# Shaping a nanobody against a KNR4-like protein

Our target is the KNR4-like cell wall assembly/cell proliferation coordinating protein of *Leptonema illini*: MGYPMRWTSQFSAVDKLQIIEIEETLGVVFPKDFSDILRQYPLGSSEDEVIDFGQFKEKVFAGLLNVGEPDDLITVAKSMGDALPENTVPFGTDPFGNLFCFRWMNSGEPQVVYWDHETYGRTEDIEKSIFFVAASWKEFLSKLYTPA

Our starting nanobody is: QVQLVESGGGSVQAGGSLRLSCAASGQFSGIRYLGWFRQAPGKEREGVAALRKSSGSAYYADSVKGRFTVSLDNAKNTVYLQMNSLKPEDTALYYCAAISLGSSGDYEGGQKIYWGQGTQVTVSA

The site centers on target loop residues Pro95, Phe96 and Gly97, with acidic Glu58, Asp71 and Glu118 around them. The nanobody meets it with all three CDR loops and part of its framework.

Every structure and binding outcome here comes from computation, not measurement. Numbering runs sequentially along each chain, without an antibody scheme. We compare each variant with the parent sequence, the best design so far, and all mutations are in the binder.

## 1. Ile113→Lys

In CDR3, Ile113 only grazes target Phe96 and His117. Lysine here is computed to be unfavorable. It makes a hydrogen bond to His117, but that may not repay the cost of taking a charged group partly out of water.

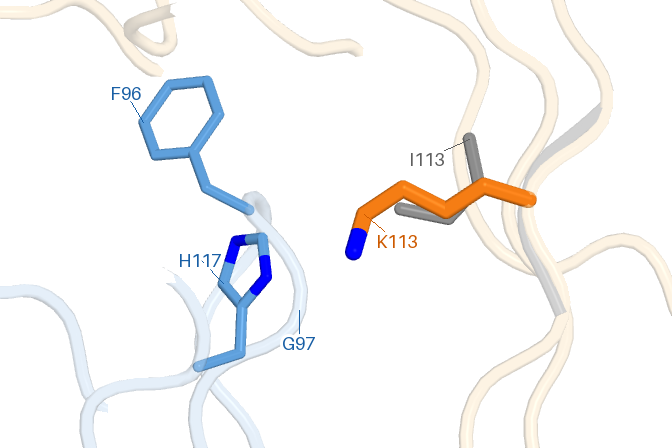
Ile113→Lys, with the old side chain gray, the new one orange, and target Phe96, Gly97 and His117 blue. Dashes in these pictures mark polar contacts in a single prediction; the text goes by what most predictions agree on, which may be fewer bonds.

## 2. Tyr59→Arg and Ser104→Gly

Tyr59 in CDR2 rests against target Val60 and Pro95, while Ser104 in CDR3 has no lasting contact. The pair is computed to be strongly unfavorable, and the binder cannot be placed reliably. Lost aromatic packing is a plausible cause, though glycine could also loosen CDR3.

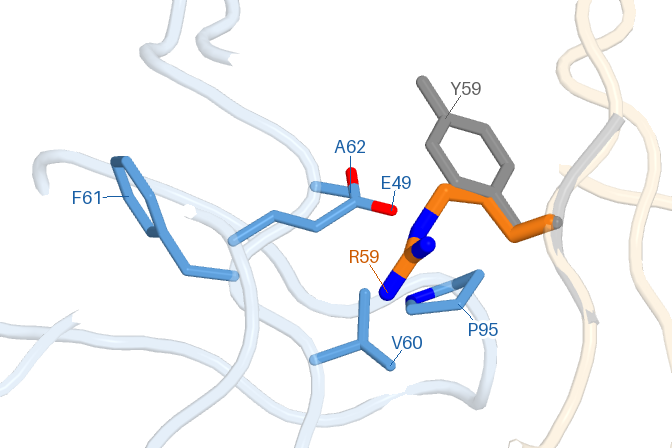
Tyr59→Arg, overlaid on the parent pose near target Glu49, Val60 and Pro95.

## 3. Tyr59→Val

Now we change only the tyrosine lying on target Val60 and Pro95. The computed result is unfavorable, again with an uncertain pose. Valine is hydrophobic but short, which suggests that this patch needs the ring's reach and breadth.

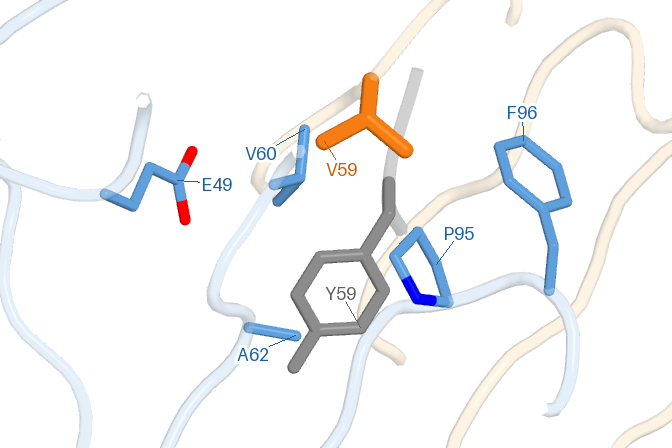
Tyr59→Val beside target Val60, Ala62 and Pro95.

## 4. Ile99→Tyr and Leu101→Ser

In CDR3, Ile99 touches target Phe96, and Leu101 touches target Asp71 and Thr93. Together the mutations are computed to be about neutral, so we keep the parent sequence. The pose shifts: Tyr99 lies against target Pro95 and hydrogen-bonds to its backbone, while Ser101 bonds to Asp71. New polar contacts may roughly balance lost packing.

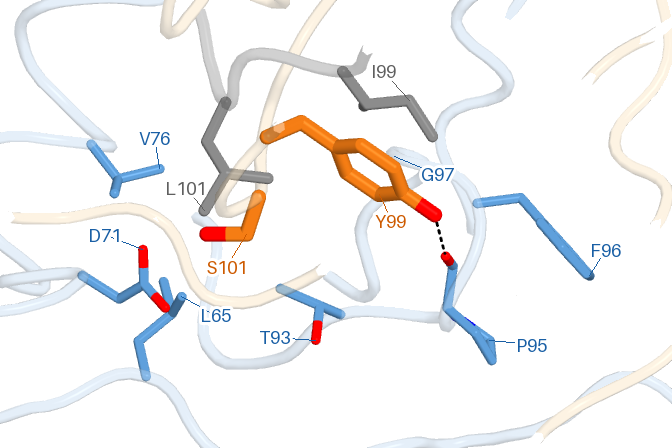
Ile99→Tyr and Leu101→Ser among target Asp71, Thr93, Pro95 and Phe96.

## 5. Ala50→Tyr

Ala50 in CDR2 sets its methyl group against target Phe96. Tyrosine is computed to be strongly unfavorable, and no dependable pose emerges. Most likely there is no room for another ring where the target's phenylalanine sits.

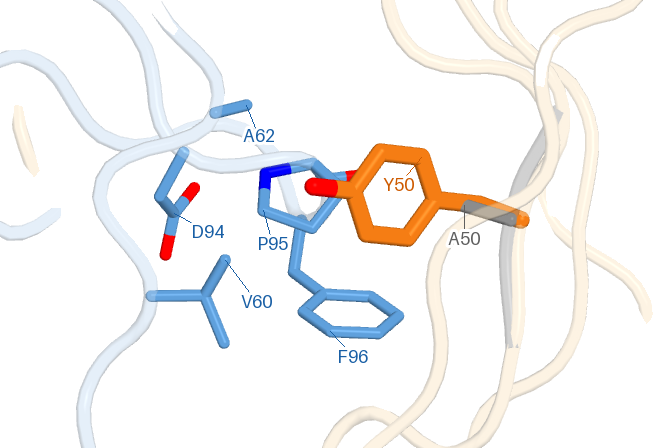
Ala50→Tyr, overlaid on the parent pose beside target Asp94, Pro95 and Phe96.

## 6. Ser54→Ile

Ser54, also in CDR2, has no regular partner on the target. This mutation is computed to be favorable, and we carry it forward. Ile54 reaches target Phe11, Leu43 and Pro70, probably covering nonpolar surface that serine could not. Elsewhere, binder Arg32 gains a salt bridge to target Glu69, and binder Ile99 meets target Gly97.

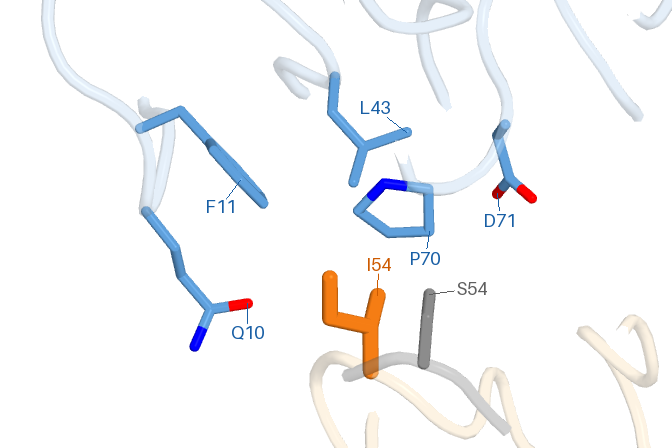
Ser54→Ile with target Gln10, Phe11, Leu43 and Pro70.

## 7. Ser103→Arg

Ser103 in CDR3 likewise makes no consistent contact. Arginine is computed to be favorable and joins Ile54 in the parent sequence. It lies along target Ser79 and Met80, hydrogen-bonding to Ser79 through its own backbone and also bonding to the backbone of Met80. Its length and polar tip seem well suited to this helix.

The pose shifts too, adding framework contacts with target His117, Glu118 and Arg122, while the recently gained contacts with target Glu69 and Phe11 disappear. The benefit may therefore extend beyond the arginine's own contacts.

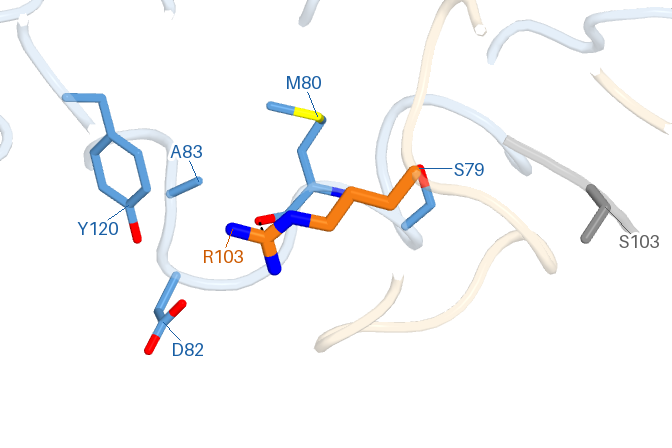
Ser103→Arg in the new pose, near target Ser79, Met80 and Asp82.

## 8. Ile54→Ser and Lys112→Arg

Ile54 now touches target Gln10. Lys112 in CDR3 nestles against target Met80, Leu99 and Trp115 and hydrogen-bonds to the backbone of target Gly97. Changing both is computed to be strongly unfavorable. The binder sits differently, and neither new residue holds a contact. Arginine's broad tip may not fit the lysine's niche, but we cannot separate that from losing isoleucine.

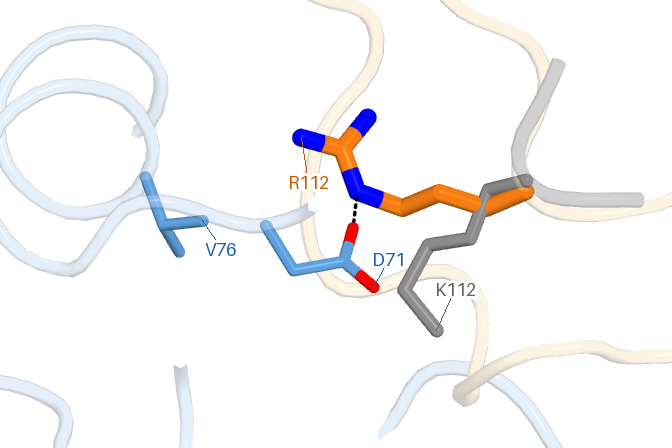
Lys112→Arg in the new pose, with target Asp71 and Val76.

## 9. Asp106→Tyr

Asp106 in CDR3 has no stable contact with the target. The computed effect of tyrosine is strongly unfavorable. The ring merely brushes target Ser79 and Asp82, and contacts elsewhere rearrange, with binder Glu44 no longer packing against target Arg122. Perhaps aspartate supports the loop's shape; the contacts alone do not explain so large a drop.

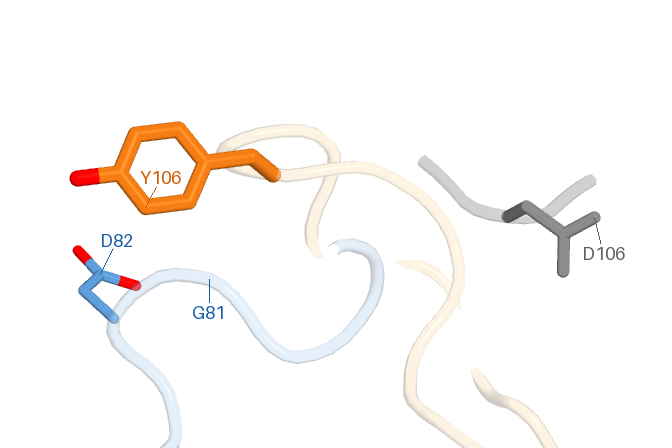
Asp106→Tyr in the new pose, near target Gly81 and Asp82.

## 10. Arg32→Trp and Ile113→Gln

Arg32 in CDR1 forms a salt bridge with target Asp71, and Ile113 now leans on target His117. This variant is computed to be strongly unfavorable, with no trustworthy pose. Tryptophan cannot replace the charge pair, and glutamine makes a nonpolar contact polar, so either or both could be responsible.

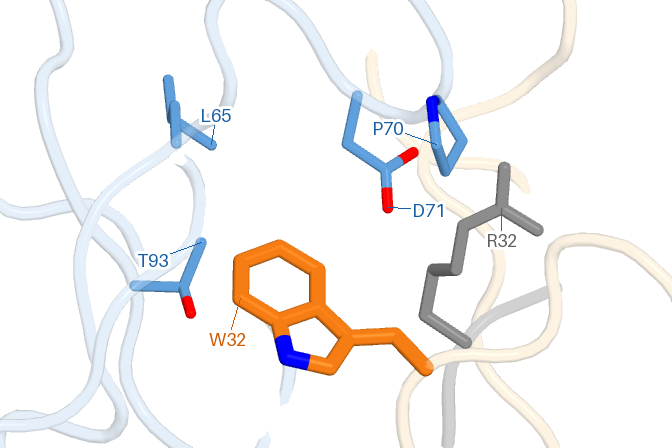
Arg32→Trp beside target Leu65, Pro70, Asp71 and Thr93.

## 11. Tyr59→Met and Asp106→Asn

We return to Tyr59, over target Val60 and Pro95, and Asp106, which has no steady partner. The combination is computed to be strongly unfavorable, and the binder's placement is unresolved. Flexible methionine may be a poor substitute for a flat ring, although removing the charge at 106 could also matter.

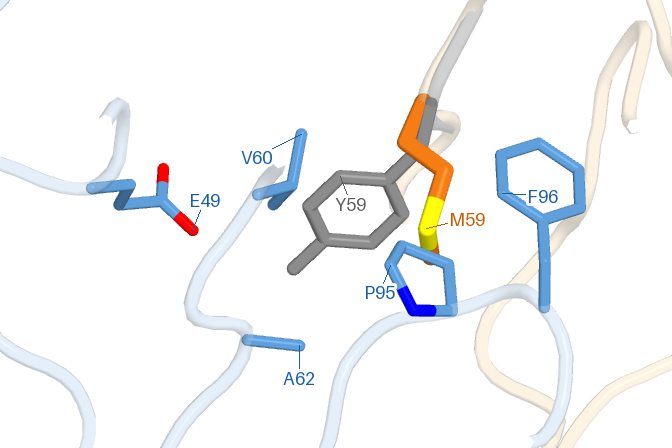
Tyr59→Met, overlaid on the parent pose near target Val60, Ala62 and Pro95.

## 12. Tyr33→Phe and Ser57→Lys

Tyr33 in CDR1 sits against target Pro95, while Ser57 in CDR2 has no persistent contact. The pair is computed to be favorable, and both mutations enter the parent sequence. Phe33 keeps the proline contact, and Lys57 forms a salt bridge with target Glu49, though binder Arg52 loses a hydrogen bond to target Ser45. The new charge pair is an appealing explanation, but neither mutation is tested alone.

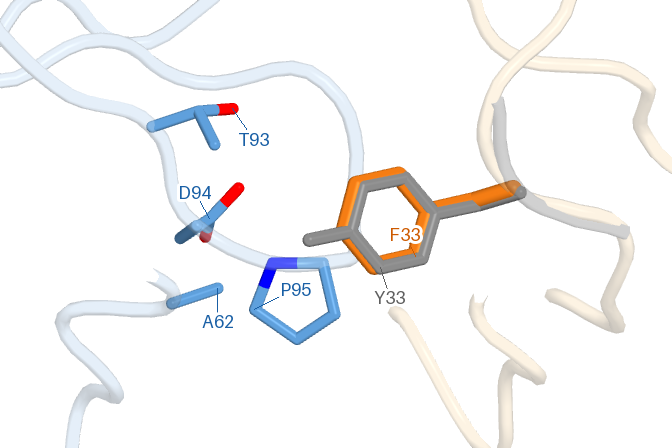
Tyr33→Phe with target Ala62, Thr93, Asp94 and Pro95.

## 13. Glu108→Arg

Glu108 in CDR3 does not steadily engage the target. Reversing its charge is computed to be unfavorable. Arginine finds no partner either, and binder Phe37, Leu101 and Arg103 lose their packing against target His117, Leu65 and Met80, respectively. That suggests an indirect effect on how the loop sits.

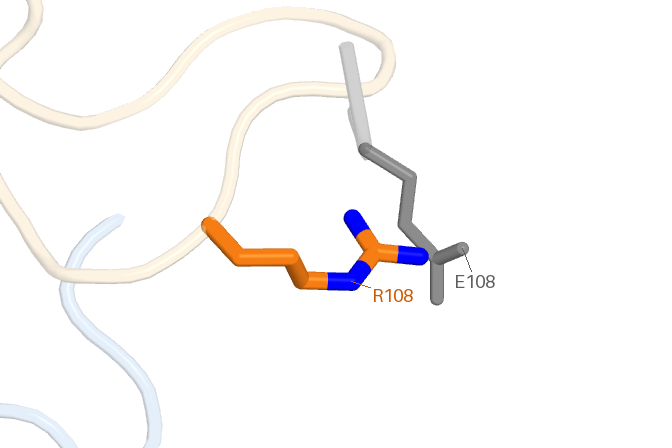
Glu108→Arg in the new pose, with no target residue close enough to show.

## 14. Arg103→His

Arg103 runs along target Ser79 and Met80, hydrogen-bonding to both. Histidine in its place is computed to be unfavorable. Its backbone still bonds to Ser79, but the packing and the bond to Met80 are gone, presumably because the shorter side chain lacks the reach.

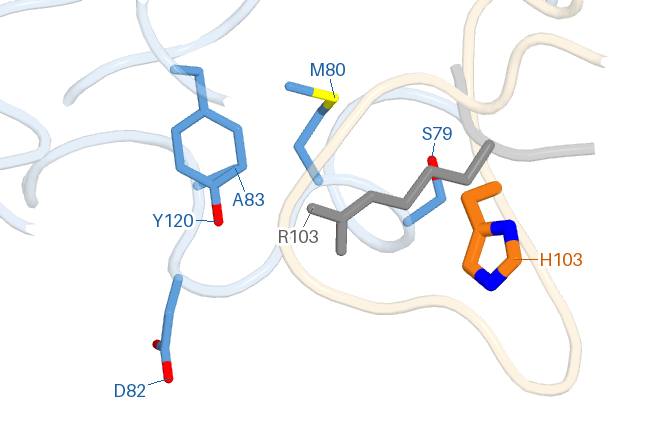
Arg103→His near target Ser79, Met80 and Asp82.

## 15. Ser104→Asp and Glu108→Arg

Neither of these CDR3 residues has a lasting target contact. The variant is computed to be roughly neutral, and the parent sequence stays. The new side chains also go unpartnered, while binder Arg103 loses its bond to the backbone of target Met80. Since Arg108 alone is unfavorable, Asp104 may compensate, perhaps by restoring some negative charge to the loop.

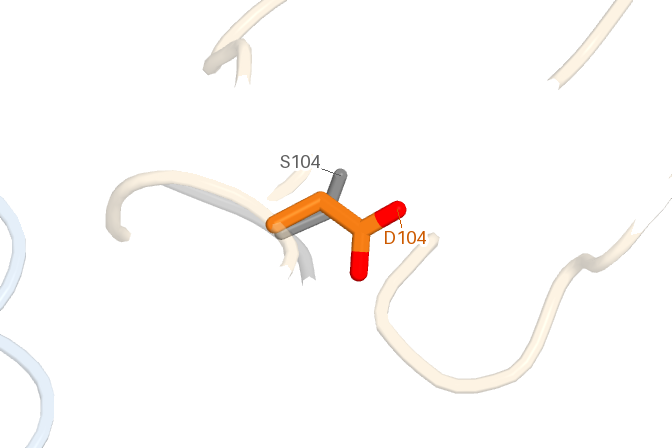
Ser104→Asp, with no target residue near enough to draw.

## 16. Phe28→Thr and Glu108→Arg

Phe28 in CDR1, like Glu108, makes no regular target contact. This pairing is computed to be strongly unfavorable. Arg108 now touches target Tyr120 and bonds to the backbones of target Tyr120 and Gly121. Meanwhile, binder Arg103 loses its hydrogen bonds to target Ser79 and Met80, which pair with binder Gly110 and Gly109 instead. The rearrangement may cost more than it gains, or Phe28 may be needed to support CDR1.

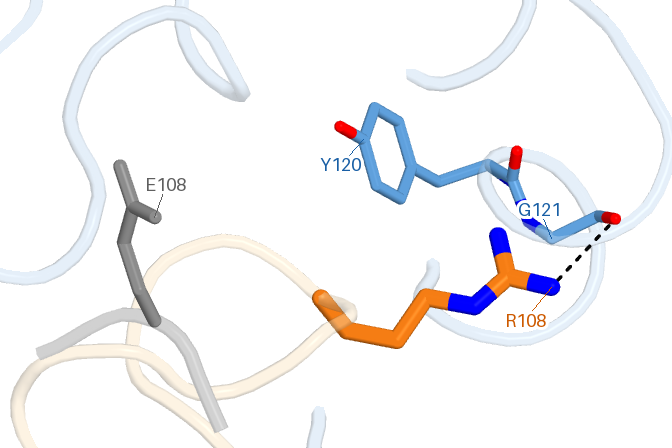
Glu108→Arg in the new pose, beside target Tyr120 and Gly121.

## What this target wants

The best design is variant 12, carrying Tyr33→Phe, Ser54→Ile, Ser57→Lys and Ser103→Arg. It is computed to be far more favorable than the start, with a confidently predicted interface.

Its sequence is: QVQLVESGGGSVQAGGSLRLSCAASGQFSGIRFLGWFRQAPGKEREGVAALRKISGKAYYADSVKGRFTVSLDNAKNTVYLQMNSLKPEDTALYYCAAISLGRSGDYEGGQKIYWGQGTQVTVSA

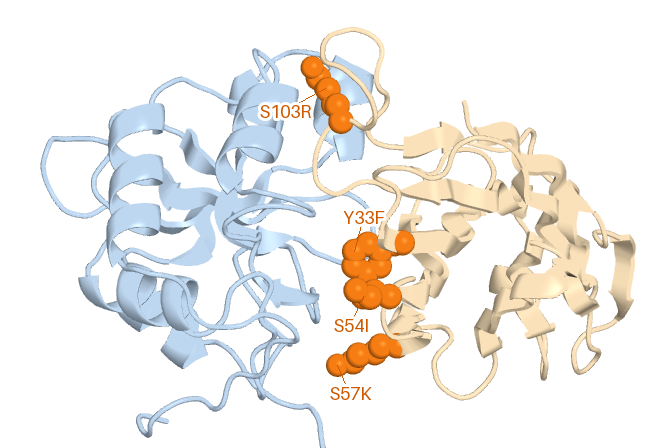
The final complex, with the target pale blue, the binder pale orange, and side chains that differ from the start as orange spheres.

The predictions favor a close nonpolar fit around target Pro95 and Phe96: aromatic rings at binder positions 33, 37 and 59, a small residue at 50, and isoleucine at 99, with Leu101 packing nearby. They also prefer isoleucine to serine at 54, although its early contacts do not persist in the final model.

Around that core, they favor complementary charges, with binder Arg32, Lys57, Arg45 and Glu44 facing target Asp71, Glu49, Glu118 and Arg122, respectively. Near target Met80, they favor long side chains that both pack and hydrogen-bond to the backbone, as binder Arg103 and Lys112 do.

They argue against bulk at binder position 50, replacing Tyr59, shortening Arg103, or putting a polar residue at 113. Asp106 and Glu108 also deserve caution, because a loop residue can affect predicted binding without steadily touching the target.